Researcher: How does this nanobody sit on its target, a U2A'/phosphoprotein 32 family A C-terminal domain-containing protein from Rhabditomorpha?

Target: MLCYVKEYDMVRLTVELIDNAPQFINTVRERELNLRGYKIPVIENMGVTRDQFDVIDLTDNDVKRLDNLPLLKRLHTLYLHNNRVQ

Starting design: QVKLEESGGGSVQAGGSLRLSCAASGHTFDLYIMGWFRQVPGKEREGVARILSKDDSTWYADSVRDRFTISQDNAKNTVYLQMNSLKLEDTAIYYCTLVEIKGGSFSWRNAVWGQGTQVTVSS

The predicted pose of the binder on its target:
């Protein structure tokens, strides 16, 4: 049995996480996916969104690189506040 | 005002290669994404590939993965798209784009676009 916690914790951006994340129509009538505050380190699995969102909010995660961020037709805005992208 | 100028398009036989270039002029940003969209006339444009200025983070559309390579030369403010193993369905107008990442966000609605360069693949 492990008696210690790993030096770092990561939350994968899994299909299940995306499917269960809050979705709503925001104040400017655009469809938004809320992925704030999960400690996500890597963008992945964005194809699961089926390009159904205008805005995706990744505020307060640990993203350092924009690998795997697709150029989708509908998705036009990504929030990355309080991440590690410099 | 930033301006983008594409070059390197043209005609090639299927299985051939082309290299597109896109030079940015007029201003430089601290953090930005450059990339390529393509459009067949009468159809919606689609994303092809993009690269982050800071660290070369990339993305490729599934239809071009393993055939196309995006790269950049930040000293020249230029991005390149190496297009190998070209197929008939790659025929399109290719548009370079640049978007600034500002205050922890970006929107393609604020992107700068080039004039487009035609790529034609023939059998």

Modeller: All structures and outcomes here are computed, with no experimental confirmation. Numbering is sequential, not an antibody scheme. CDR2 lies along target R65 to L71, while CDR3 makes backbone hydrogen bonds with target H76, L78, L80 and H81. Binder E44, D55 and R109 form salt bridges with target K73, R65 and E30, respectively.

Researcher: Does L31F/G104L/S107R/R109K raise, lower or preserve predicted binding?

Modeller: It lowers it, and no reliable placement emerges. Originally, binder L31 touches target Q86, G104 bonds to the L80 and H81 backbone, S107 bonds to H76 and T77, and R109 pairs with E30. Added bulk could disrupt CDR3, but no single substitution can be blamed.

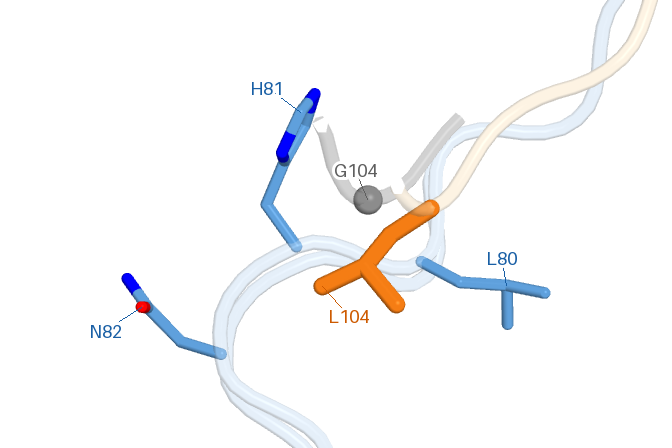
G104L near target L80, H81 and N82, with the old side chain gray, the new one orange and target residues blue. Throughout, dashed lines are the polar contacts of just the one model drawn; the text goes by what most predictions agree on, which may be fewer bonds.

Researcher: Is modelled binding stronger or weaker with T58S, in CDR2?

Modeller: Stronger, so it becomes the baseline. Serine drops a methyl group and keeps the backbone hydrogen bond to target D67, while the one to N68 goes unseen here. The contacts don't explain the gain.

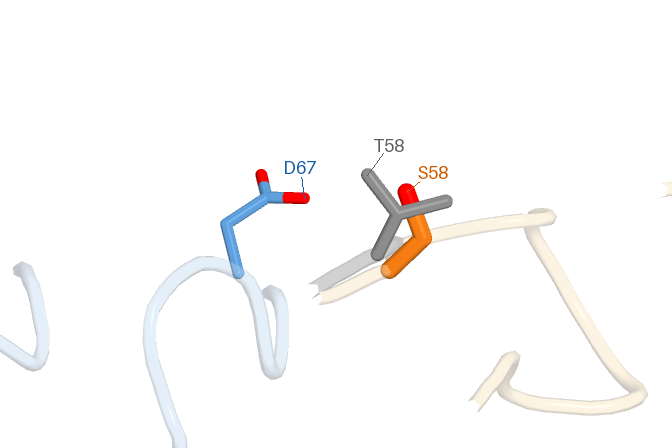
T58S beside target D67.

Researcher: How does F106L, in CDR3, fare against that baseline?

Modeller: It is predicted to fare better, and is carried forward. Leucine gives up target L69 but retains the L78 contact and backbone bond, while binder S105 gains a hydrogen bond to target H81. A smaller hydrophobic side chain may let the loop settle more comfortably.

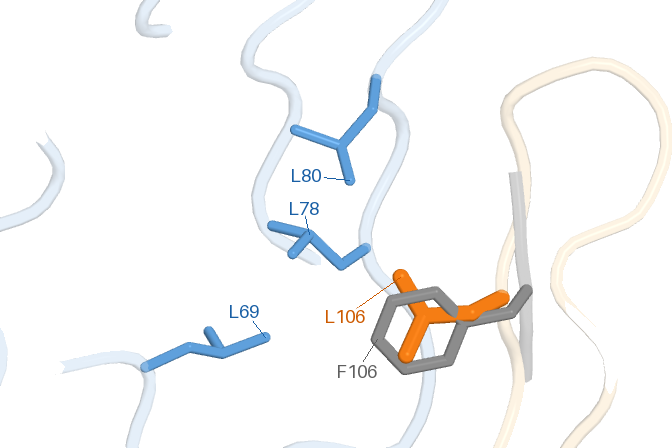
F106L with target L69, L78 and L80.

Researcher: Does I33T/S57E/L106M/R109K raise, lower or preserve expected binding?

Modeller: It lowers it sharply, leaving no dependable pose. In the baseline, binder I33 grazes target L66 and L69, S57 meets L66 and D67, L106 rests on L78, and R109 pairs with E30. Glutamate beside target D67 might be repelled, though any of the substitutions could contribute.

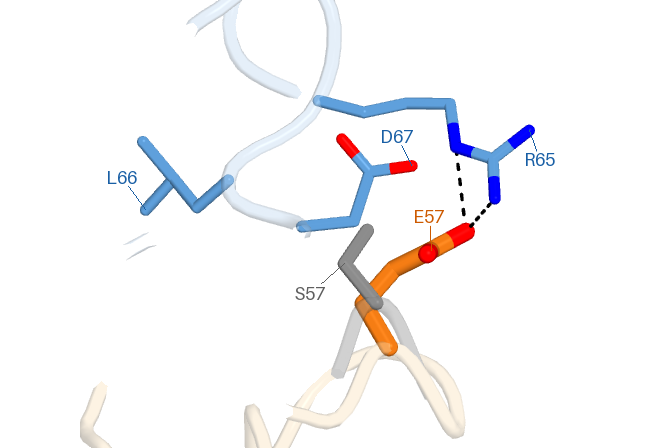
S57E near target R65, L66 and D67.

Researcher: Stronger or weaker with L52F/G103D/G104D/S107Q?

Modeller: Stronger in the prediction, making this the baseline. Binder F52 keeps target L66 and reaches V85, plausibly through its larger hydrophobic surface. D103 retains its backbone bond to target H81, and D104 adds packing and a backbone bond there. Q107 loses serine's bonds to target H76 and T77. Nearby, binder K54 gains a bond to the target's V85 backbone. The credit belongs to the set.

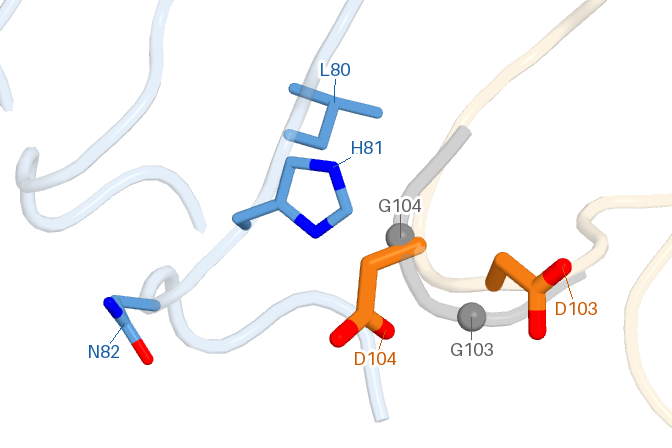
G104D and G103D by target L80, H81 and N82.

Researcher: How does restoring some starting residues, with S58T/D103G/L106F/Q107S, compare?

Modeller: It fares far worse in the model. Binder T58 keeps the same bonds, F106 adds contact with target L66 and L80, and S107 again bonds to H76 and T77, but G103 loses H81. Extra contacts need not mean a better design. Glycine may loosen the loop, though that effect isn't isolated.

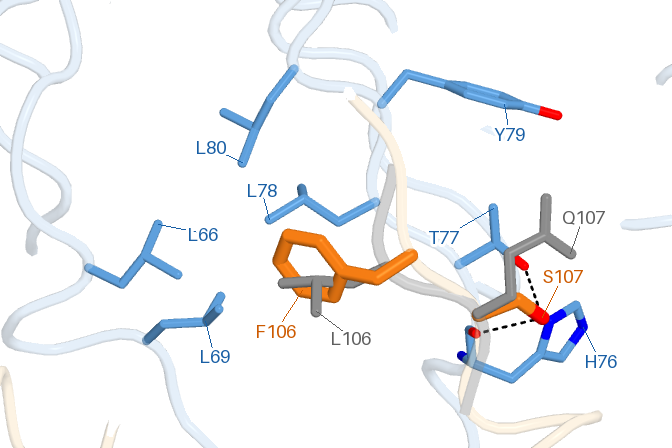
L106F and Q107S among target L66, L69 and H76 to L80.

Researcher: Does I33N, in CDR1, raise, lower or preserve predicted binding?

Modeller: It lowers it greatly. Isoleucine rests against target L66, whereas polar asparagine makes no lasting contact. Binder R50 and S57 also lose their bonds to the target's L66 backbone, and K54 its bond to V85. In this background, the substitution seems to unsettle CDR2.

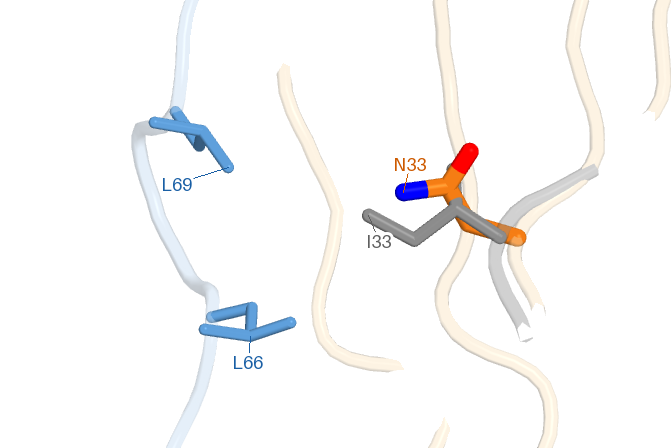
I33N near target L66 and L69.

Researcher: Stronger or weaker with Y32R, next door?

Modeller: Neither; predicted binding is about equal, and the baseline stays. Neither side chain holds a contact with the target, which may be why the added charge matters little.

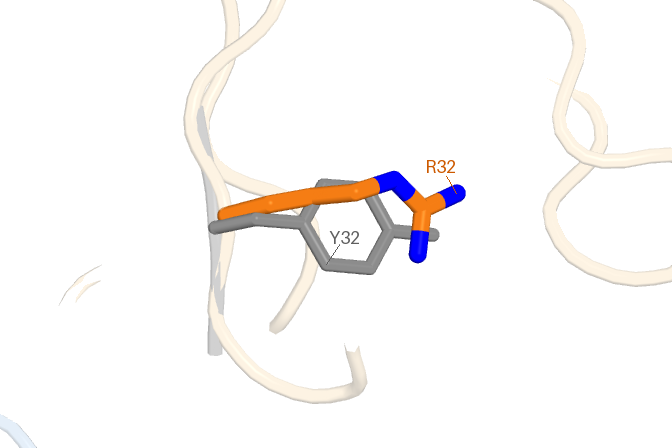
Y32R, with no target residue close enough to draw.

Researcher: How does K54Y, in CDR2, fare?

Modeller: Worse, by prediction. Lysine hydrogen-bonds to the backbone of target V85 and Q86, while tyrosine only leans against Q86. A flexible amine probably suits those backbone oxygens better than a ring does.

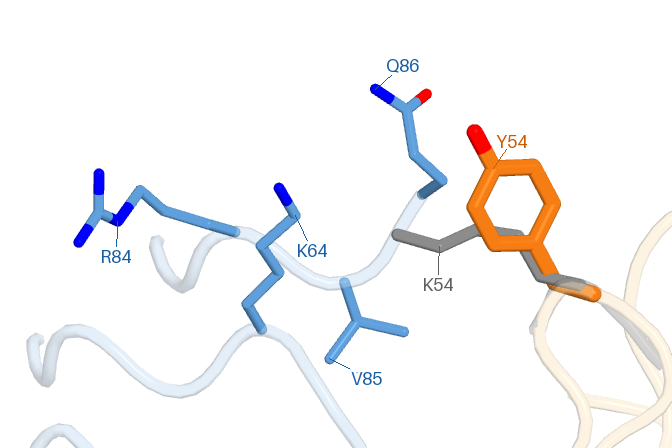
K54Y with target K64, R84, V85 and Q86.

Researcher: What does D55F/S57A/W108I/R109D do to modelled binding?

Modeller: It lowers it steeply, with no trustworthy pose. The substitutions remove binder D55's charge pairing with target R65, S57's hydroxyl at L66, and W108's broad ring by L69, L71 and L75 to L78. They also put an acid where binder R109 meets target E30. Each is a plausible liability.

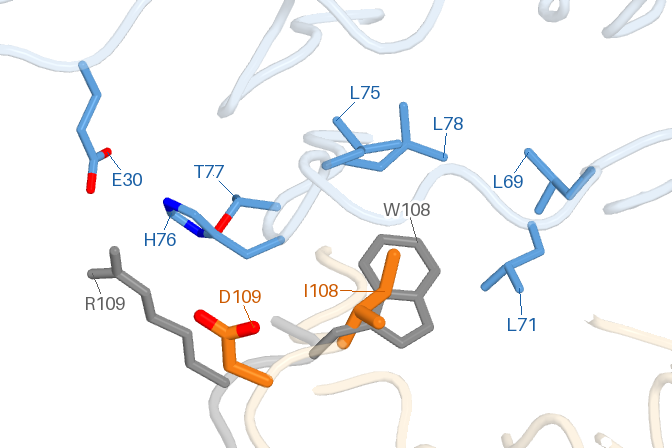
W108I and R109D with target E30, L69, L71 and L75 to L78.

Researcher: Stronger or weaker with D55E/R109A?

Modeller: Much weaker in the prediction, again without a credible placement. Glutamate keeps the charge that pairs with target R65 but lengthens the side chain, while alanine cannot pair with target E30. Either or both could be responsible.

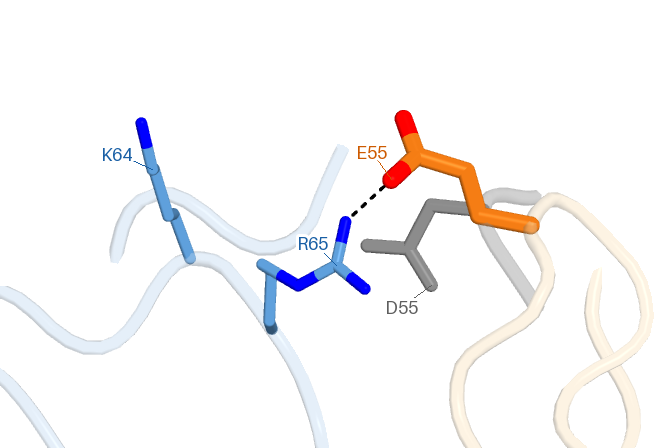
D55E near target K64 and R65.

Researcher: How does W108T, in CDR3, fare?

Modeller: It is expected to fare worse. Threonine keeps the backbone bond to target H76 and adds a hydrogen bond to the L75 backbone, but loses tryptophan's packing across L69, L71 and L75 to L78. A polar bond apparently cannot replace that coverage.

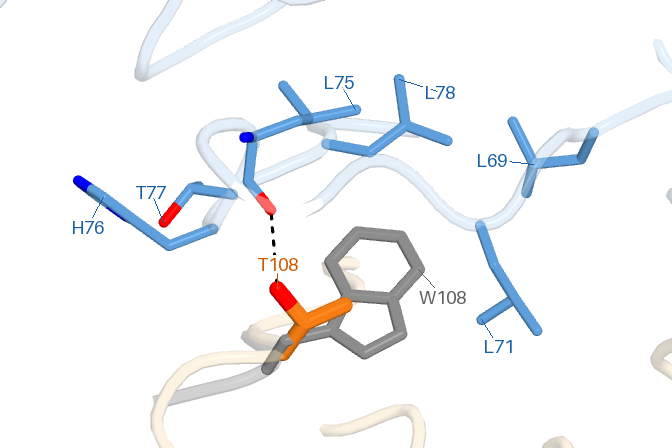
W108T with target L69, L71 and L75 to L78.

Researcher: Does S105R, also in CDR3, raise, lower or preserve predicted binding?

Modeller: It lowers it. Both side chains touch target Y79, but with arginine, binder D103 loses its backbone bond to target H81. The long, charged side chain may disturb the loop.

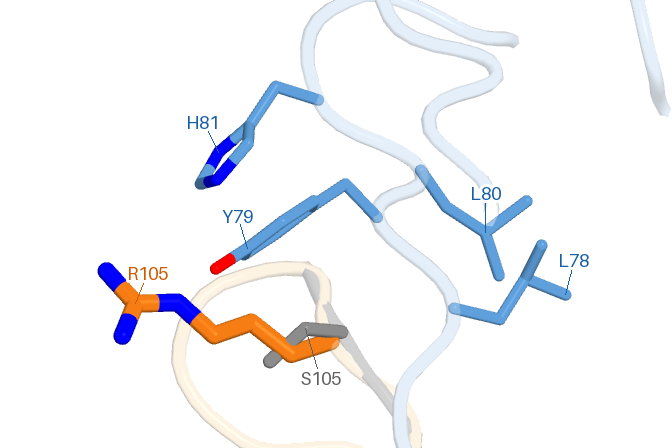
S105R beside target L78, Y79, L80 and H81.

Researcher: Stronger or weaker with D55M, in CDR2?

Modeller: Far weaker, as modelled. Methionine still touches target R65 but cannot form the salt bridge, and binder F52 and K54 both lose target V85. The charge pair probably steadies this whole edge.

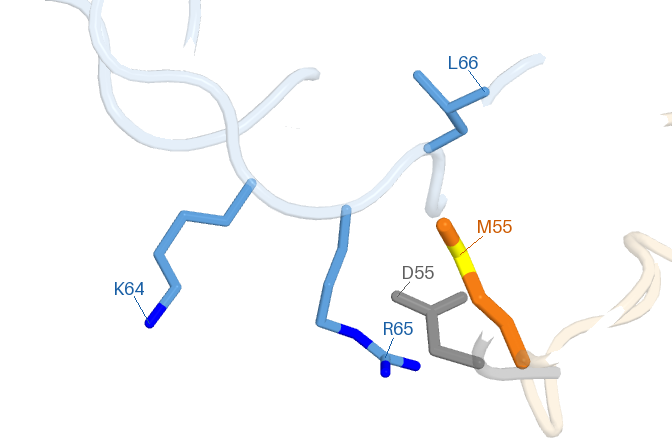
D55M with target K64, R65 and L66.

Researcher: How does F29S/I33N, both in CDR1, fare?

Modeller: It is predicted to fare better, and becomes the baseline. Binder position 29 has no steady target contact before or after, and N33 only brushes target L66, where isoleucine rested. Since I33N alone did far worse, F29S changes its effect, perhaps by reshaping CDR1. The contacts don't show how, and F29S alone is untested.

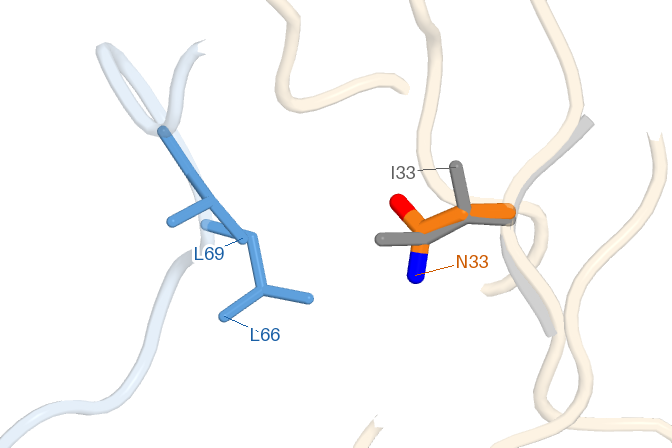
I33N beside target L66 and L69.

Researcher: Does W108F raise, lower or preserve computed binding?

Modeller: It lowers it drastically. The nanobody adopts a different pose, in which phenylalanine has no steady target contact, losing tryptophan's packing and its backbone bond to target H76. A smaller aromatic ring seems insufficient here.

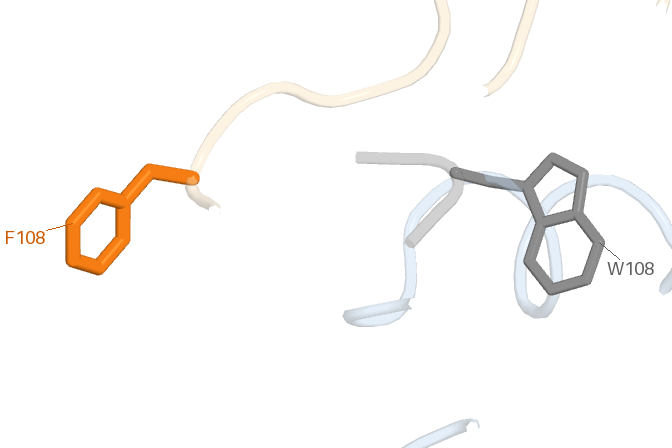
W108F, with the old binder laid onto the new pose and no target residue close enough to draw.

Researcher: Which design comes out best overall?

Modeller: The one carrying F29S/I33N/L52F/T58S/G103D/G104D/F106L/S107Q. Its predicted binding is far better than the start's, with a confidently modelled interface.

Final design: QVKLEESGGGSVQAGGSLRLSCAASGHTSDLYNMGWFRQVPGKEREGVARIFSKDDSSWYADSVRDRFTISQDNAKNTVYLQMNSLKLEDTAIYYCTLVEIKDDSLQWRNAVWGQGTQVTVSS

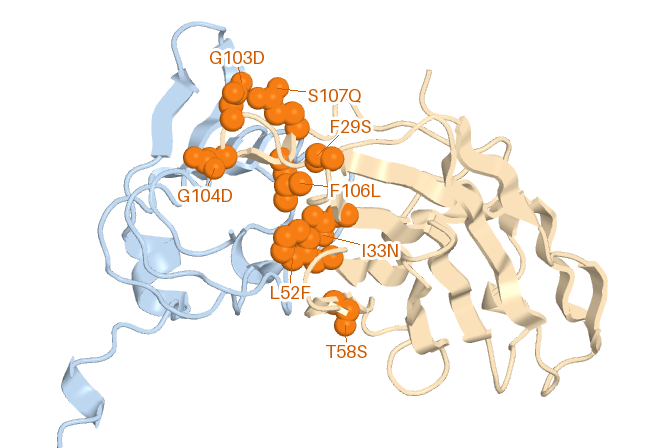
The final complex, with the target pale blue, the binder pale orange and side chains differing from the start as orange spheres.

Researcher: What does this target want from a binder?

Modeller: The predictions favor tryptophan at binder 108 over the target's leucine-rich patch, aspartate at 55 facing R65, and lysine at 54 for the V85 and Q86 backbone. In CDR3, they favor serine at 105 and leucine at 106, with backbone bonds along target H76 to H81. Serine is preferred at 58. F52, D103, D104 and Q107 are supported as a group, and N33 only alongside S29.

Binder F37, R50 and W59 on target L71, and E44 on K73, contribute contacts but are never varied. R109, facing target E30, looks worth keeping, though it is only changed in combinations. The predictions argue against shrinking binder 108, removing the charge at 55, or placing tyrosine at 54 or arginine at 105.